The target is a DNA-binding transcriptional regulator of the MerR family from Bacillales, possibly just one domain of it.

Target sequence: MKIGELSRRTGASIRSLRYYEAQGLIAPLRESNGYREYSPMAEDQVRTIRFYLQLGLTTEQIAGFLNCVLSRPETFCTEVLPVYESKLADIEAQIAQLKRIRDNLVDRISSFRGESEQGEGVSTRDERSERYEF

The site is mostly helical, with some loop and strand at its edge, and mixes hydrophobic and polar side chains. The binder is an 85-residue minibinder.

Starting design: HHHEEEEEEEMEEELKKYSRAQLEFLLKWLKMLLQVLEYNVSKTEQKIKNGEDTEENRKKLKMFKKNKKKAEKQIKIVKKVLKEQ

Predicted starting complex, target first:
């Protein structure tokens, strides 16, 4: 597939795809007639890159991870683990905060429904409307 | 006598400490890296054949080939650990 199709299938911009290639994270299958062609594996590769970017890794960290694994796999896997653990802790904190916000909103909605059910404004309007005739 | 085998056994033992998801991530990336290295080897060989036989390109080719062999070895080890899990 061409770079444009790869971009559409993965949601990565063409600029991002060129950047991943420059960082050594993807490569074309071959270049024929001056055009780069990417295999279906490249689609998987780009989806995987984007997944780990969403977890908070940079492309530089991803490239560094692979370079270190190639050279020193036992130290490389250990160096990556604290990054994942830090991101997990951040995500858990955000989930807790969102849950508190949701609970507060539920309580406020319940309070407004309780006030609305008391119905004071409706009773007052009906009596006043009949008294004032224009 | 087989220092290379001892290094592989040490790496294999360390990799067992990681989750299956971490090892599958590593395997995917090593396969991707291997594909990039294969392309770089082929491209650099073409440059040398087409008249760009410089000391820089020969040095690059040696490095790409060395790294390709390393990536192939790492893939075998990660696959072995995944099988044993």
């Amino acid at each position: 597939m061409k770079i444009g199709e790869l971009s559409r299938r993965t949601g990565a911009s063409i600029r991002s795809l060129r950047y991943y290639e420059a960082q050594g994270l993807i490569a074309p299958l071959r270049e024929s007639n001056g055009y780069r062609e990417y295999s279906p594996m490249a689609e998987d590769q780009v989806r995987t890159i984007r997944f780990y970017l969403q977890l908070g890794l940079t492309t530089e960290q991803i490239a560094g991870f692979l370079n270190c694994v190639l050279s020193r796999p036992e130290t490389f896997c250990t160096e990556v683990l604290p990054v994942y653990e830090s991101k997990l802790a951040d995500i858990e904190a955000q989930i807790a905060q969102l849950k508190r916000i949701r609970d507060n909103l539920v309580d406020r909605i319940s309070s407004f429904r309780g006030e609305s059910e008391q119905g004071e404004g409706v009773s007052t309007r009906d009596e006043r409307s009949e008294r004032y005739e224009f | 006598h087989h220092h290379e085998e001892e290094e592989e056994e040490e790496m294999e033992e360390e990799l067992k400490k990681y989750s299956r998801a971490q090892l599958e991530f590593l395997l995917k990336w090593l396969k991707m890296l291997l594909q990039v290295l294969e392309y770089n080897v082929s491209k650099t060989e073409q440059k040398i054949k087409n008249g760009e036989d410089t000391e820089e390109n020969r040095k690059k080719l040696k490095m790409f080939k060395k790294n390709k062999k390393k990536a192939e070895k790492q893939i075998k080890i990660v696959k072995k650990v995944l099988k044993e899990q």

All structures and binding effects described here are computed, and however plausible, none has been measured. Each trial is compared with the reference, the best design so far. Substitutions are always in the binder.

## Trial 1: F25A/L26M

Should this variant be considered a downgrade from the reference?

Result: Yes, a predicted downgrade, with no reliable pose. In helix 2, F25 packs against target Y52 and F65, and L26 against target V69. Alanine removes the ring and methionine adds flexibility, so either could loosen this hydrophobic patch.

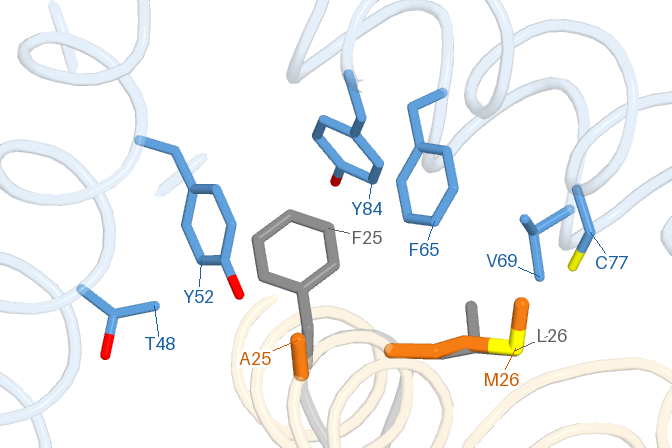
F25A/L26M is overlaid on the earlier pose near target Y52, F65 and V69, with old side chains gray, new ones orange and target residues blue. These views use one predicted model apiece and draw its polar contacts as dashes; the text counts only contacts that most of the models share.

## Trial 2: M11L/K31Q

Should M11L/K31Q be avoided?

Result: No, it greatly boosts predicted binding and becomes the reference. In helix 1, M11 touches target P73, while L11 also reaches target E74. Neither K31 nor Q31 makes a steady contact. Helix 2 repacks: Q22 gains target C77, W29 gains target V69, and F25 trades target Y52 and F65 for V80. Leucine may seat helix 1 better, but neither substitution is tested alone.

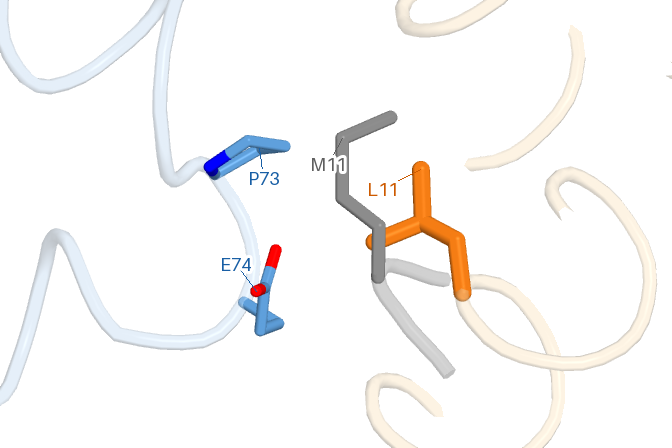
M11L is shown beside target P73 and E74.

## Trial 3: L11E/N67H

Is L11E/N67H harmful or helpful?

Result: Very harmful, the model suggests, and the pose becomes uncertain. L11 rests on target P73 and E74, where glutamate could repel E74. In helix 3, histidine may also be too bulky where N67 meets target L70.

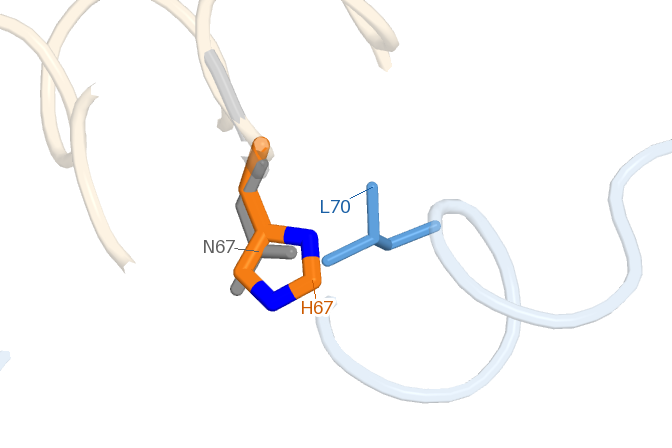
N67H is overlaid on the earlier pose beside target L70.

## Trial 4: L26F/M32L

Would L26F/M32L strengthen the binder's grip?

Result: No, the predicted grip is far weaker, with no dependable placement. L26 lies against target P73 and F76. M32 lies against target Q45, T48, I49 and L66, with a backbone hydrogen bond to Q45. Both replacements are hydrophobic, so shape may be the problem at either position.

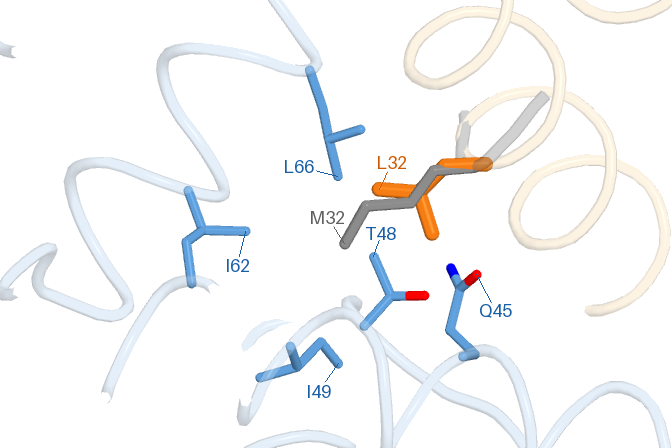
M32L is overlaid on the earlier pose among target Q45, T48, I49, I62 and L66.

## Trial 5: E14D/L15R

Does E14D/L15R weaken the interaction?

Result: Yes, the modelled interaction weakens sharply and the pose is unresolved. In helix 1, E14 only grazes target E74, and L15 grazes target P73 and E74. Such light contacts do not explain the loss.

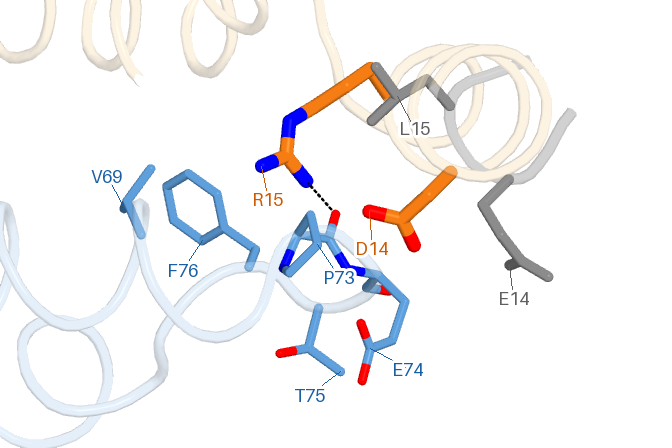
E14D/L15R is shown near target P73, E74 and F76.

## Trial 6: Q74E

Is Q74E a downgrade from the reference?

Result: Yes, a large predicted downgrade, without a trustworthy pose. In helix 3, Q74 packs against target P73 and hydrogen-bonds to the backbone of target L70. Glutamate has a similar shape but lacks the amide donor, which probably costs that bond.

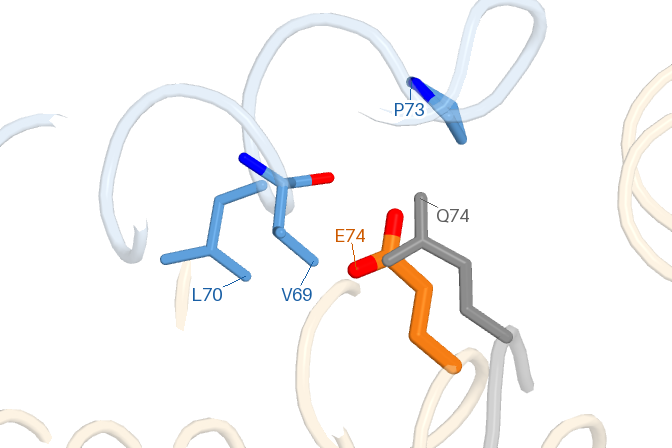
Q74E is shown near target V69, L70 and P73.

## Trial 7: Y39K

Should Y39K be avoided?

Result: Yes, predicted binding drops steeply and no clear pose emerges. Y39, in helix 2, covers A27 in a target loop. Flexible, charged lysine is probably a poor replacement for a flat ring there.

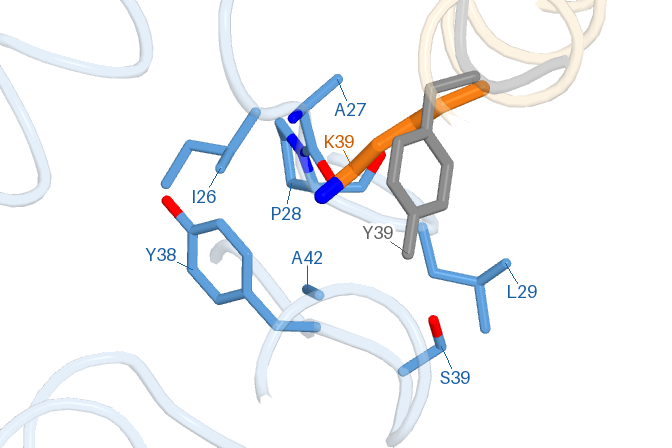
Y39K is overlaid on the earlier pose near target I26, A27 and P28.

## Trial 8: K70W

Is K70W harmful or helpful?

Result: Very harmful in the prediction, which cannot place the binder reliably. Binder K70, in helix 3, lies along target L70 and hydrogen-bonds to its backbone. Tryptophan is unlikely to reproduce lysine's slender chain and polar tip.

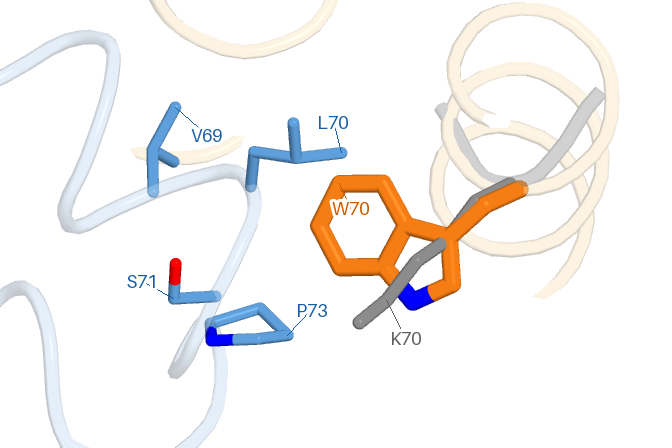
K70W is overlaid on the earlier pose near target L70, S71 and P73.

## Trial 9: L15E/K70G

Would L15E/K70G strengthen the grip?

Result: No, the computed grip weakens greatly, leaving the pose in doubt. Glycine removes the side chain that binder K70 sets against target L70, and it favors helices poorly. Glutamate puts a negative charge where L15 brushes target P73 and E74. Either could be responsible.

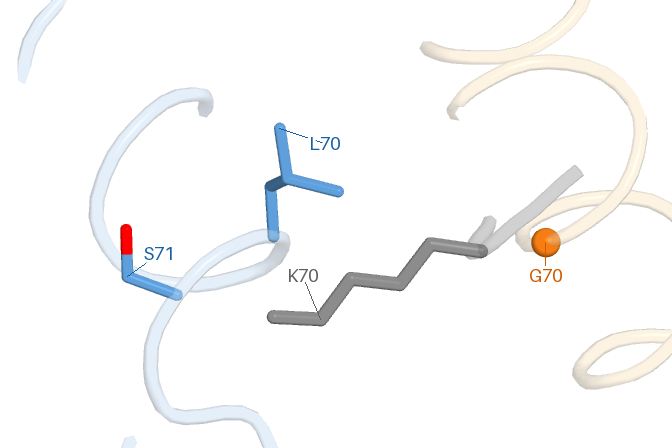
K70G is overlaid on the earlier pose beside target L70 and S71.

## Trial 10: A71P

Does A71P weaken the interaction?

Result: Yes, severely in the model, and no firm pose remains. A71 makes only light contact with target L70. Proline probably distorts helix 3, displacing neighbors K70 and Q74.

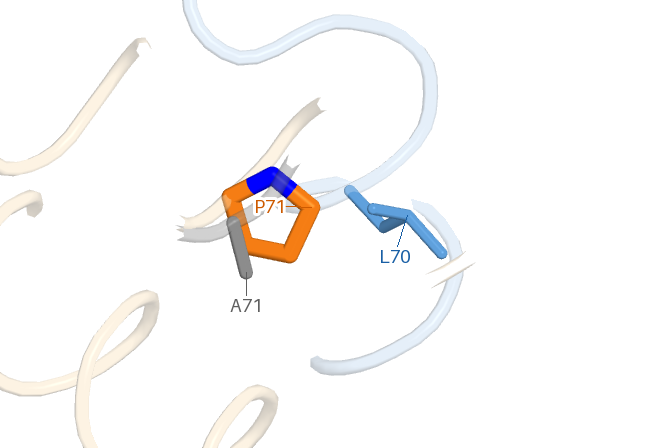
A71P is overlaid on the earlier pose beside target L70.

## Trial 11: L26T

Should L26T count as a downgrade?

Result: Yes, a large predicted downgrade, with an uncertain pose. L26 fits against target P73 and F76. Threonine is shorter and brings a hydroxyl, so it probably covers this nonpolar surface poorly.

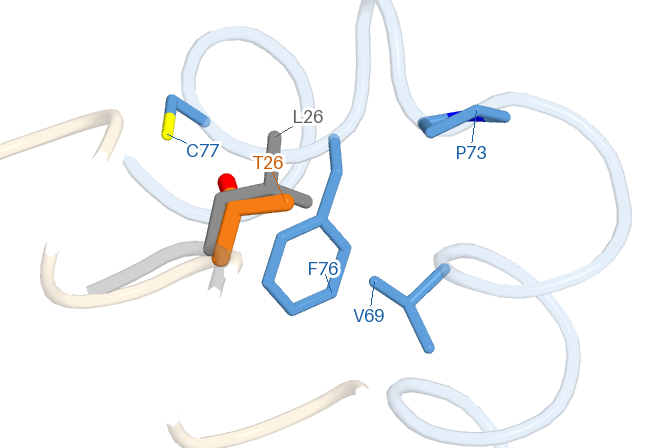
L26T is overlaid on the earlier pose near target V69, P73, F76 and C77.

## Trial 12: V36I

Should V36I be avoided?

Result: No, it boosts predicted binding and becomes the reference. In helix 2, V36 touches target G24, whereas I36 packs against target L25 and I26. The extra carbon seems to reach more of the loop's hydrophobic surface.

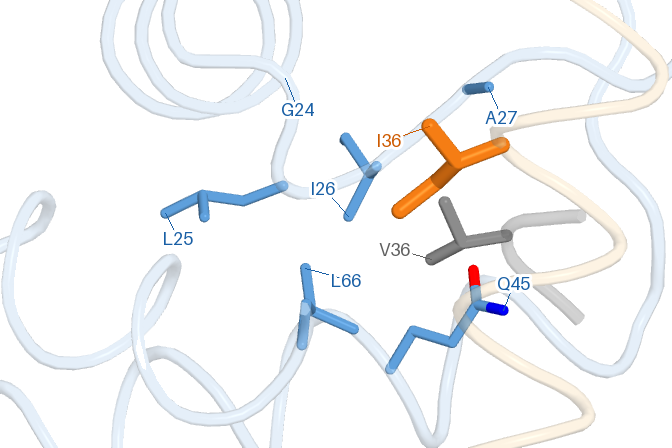
V36I is shown near target G24, L25 and I26.

## Trial 13: M32E

Is M32E harmful or helpful?

Result: Very harmful, by prediction, with no convincing pose. M32 now packs against target Q45, and earlier poses also put it against target I49 and L66. Burying a charge in this partly hydrophobic pocket is probably costly.

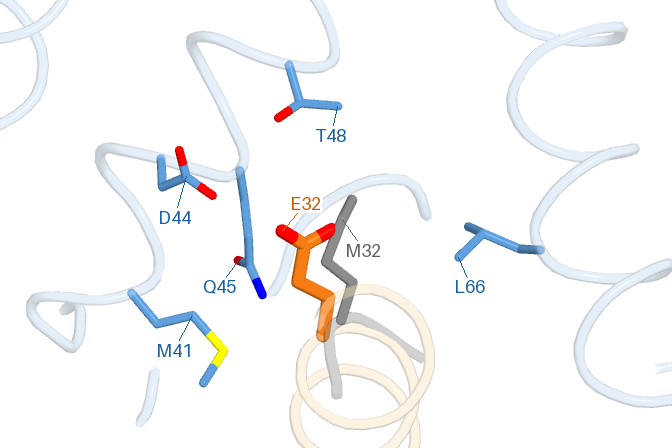
M32E is overlaid on the earlier pose near target D44, Q45, T48 and L66.

## Trial 14: M32W

Would M32W strengthen the grip?

Result: Yes, it strengthens predicted binding and becomes the reference. Where M32 touches target Q45, W32 spans target Q45, T48, I49 and L66 and hydrogen-bonds to the backbone of target L25. A large ring with a donor appears to suit this pocket, even though Q35 loses its hydrogen bond to target Q45 and I36 loses target I26.

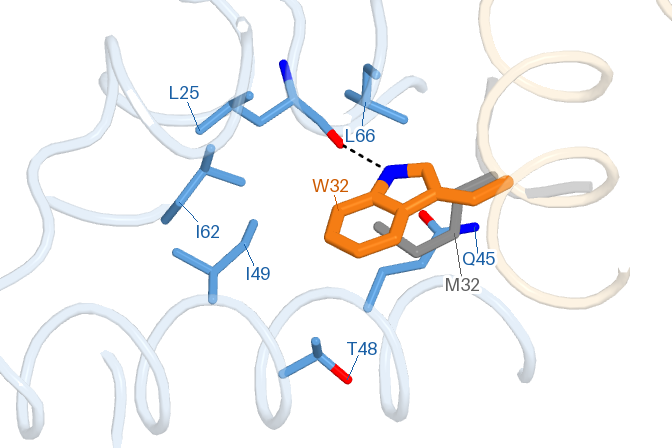
M32W is shown among target L25, Q45, T48, I49 and L66.

## Trial 15: W29A

Does W29A weaken the interaction?

Result: Yes, it weakens the modelled interaction. W29, in helix 2, bridges target Y52, F65, L66, V69 and F76, while alanine keeps only V69. Binder Y18 and Q22 gain target F76 and F25 gains target F65, but Q22, F25 and L26 lose target C77, V80 and F76, respectively. The repacking apparently cannot replace the ring.

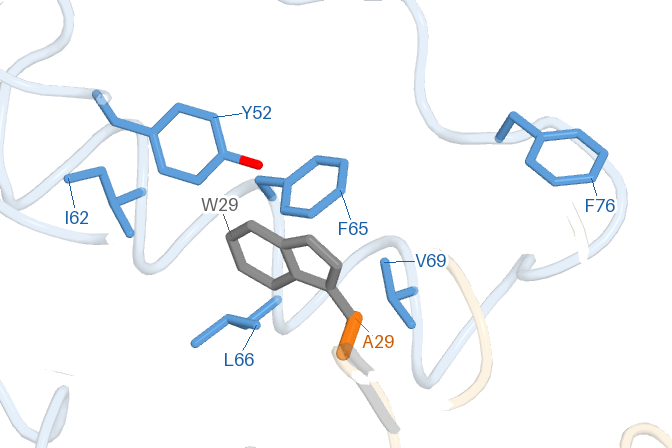
W29A is shown among target Y52, F65, L66, V69 and F76.

## Trial 16: W32S/Q35L

Is W32S/Q35L a downgrade from the reference?

Result: Yes, a large predicted downgrade, and the pose is unreliable. Serine is too small to fill the pocket W32 occupies. Q35 touches target M41 and hydrogen-bonds to the backbone of target A27, which a leucine side chain cannot do. Both losses may contribute.

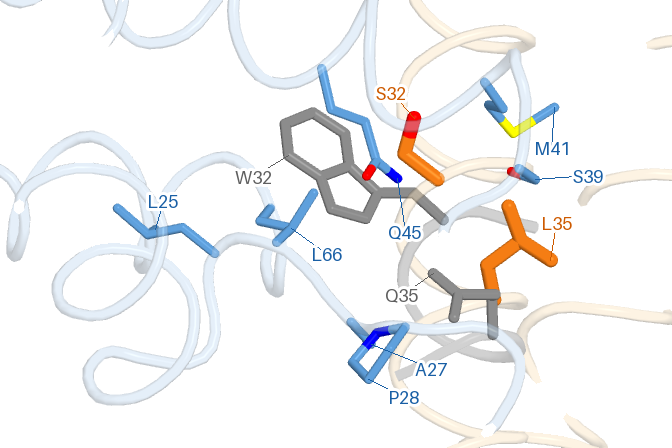
W32S/Q35L is shown near target L25, A27, M41, Q45 and L66.

## Trial 17: L26I/L33V

Should L26I/L33V be avoided?

Result: No, it boosts predicted binding and becomes the reference. L26 contacts target P73 and F76, whereas I26 meets target C77. Further along helix 2, L33 contacts target V69 and L70, whereas V33 meets target L66 and L70. These compact hydrophobic side chains may fit more snugly, though their effects cannot be separated.

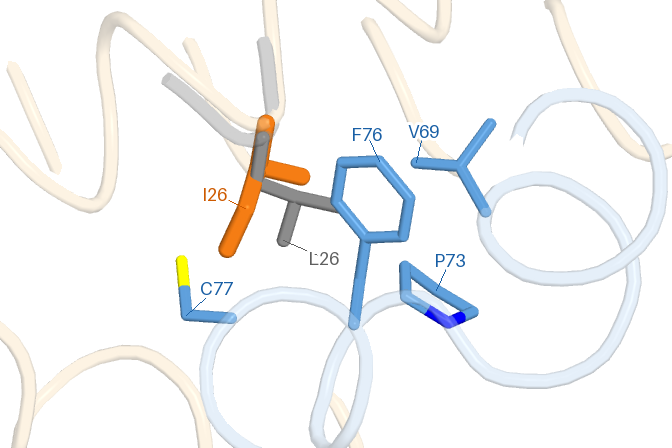
L26I is shown near target V69, P73, F76 and C77.

## The final design

The best design overall carries M11L/L26I/K31Q/M32W/L33V/V36I. It has a confidently modelled interface and is predicted to bind far better than the start.

Final design: HHHEEEEEEELEEELKKYSRAQLEFILKWLQWVLQILEYNVSKTEQKIKNGEDTEENRKKLKMFKKNKKKAEKQIKIVKKVLKEQ

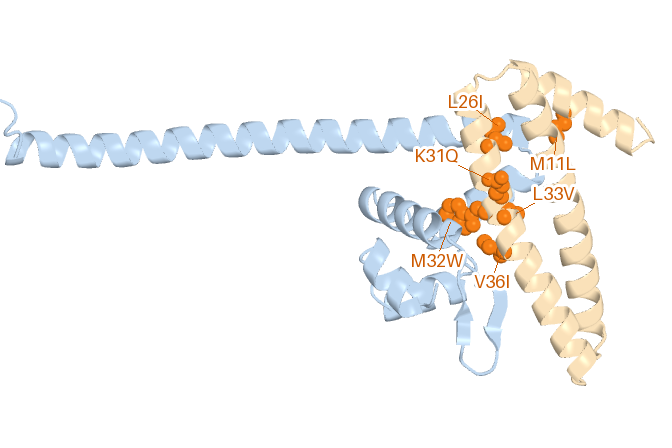
The final complex has the target in pale blue, the binder in pale orange and side chains that differ from the start as orange spheres.

## What this target wants

The predictions favor a hydrophobic face on binder helix 2, anchored by two tryptophans. W29 covers the patch around target Y52, F65 and F76, and W32 fills the pocket by target T48, I49 and L66 while bonding to the L25 backbone. Beside them, the model prefers isoleucine to valine at binder position 36 and keeps the ring of Y39 against the target loop. Binder I26/V33 and L11/Q31 are favored as pairs.

In helix 3, the predictions favor keeping K70 and Q74, long polar side chains that can pack against the target and donate hydrogen bonds to its L70 backbone.

They argue against shrinking binder W29, placing threonine at 26, putting glutamate at 32 or 74, replacing Y39 with lysine or K70 with tryptophan, and introducing proline at 71.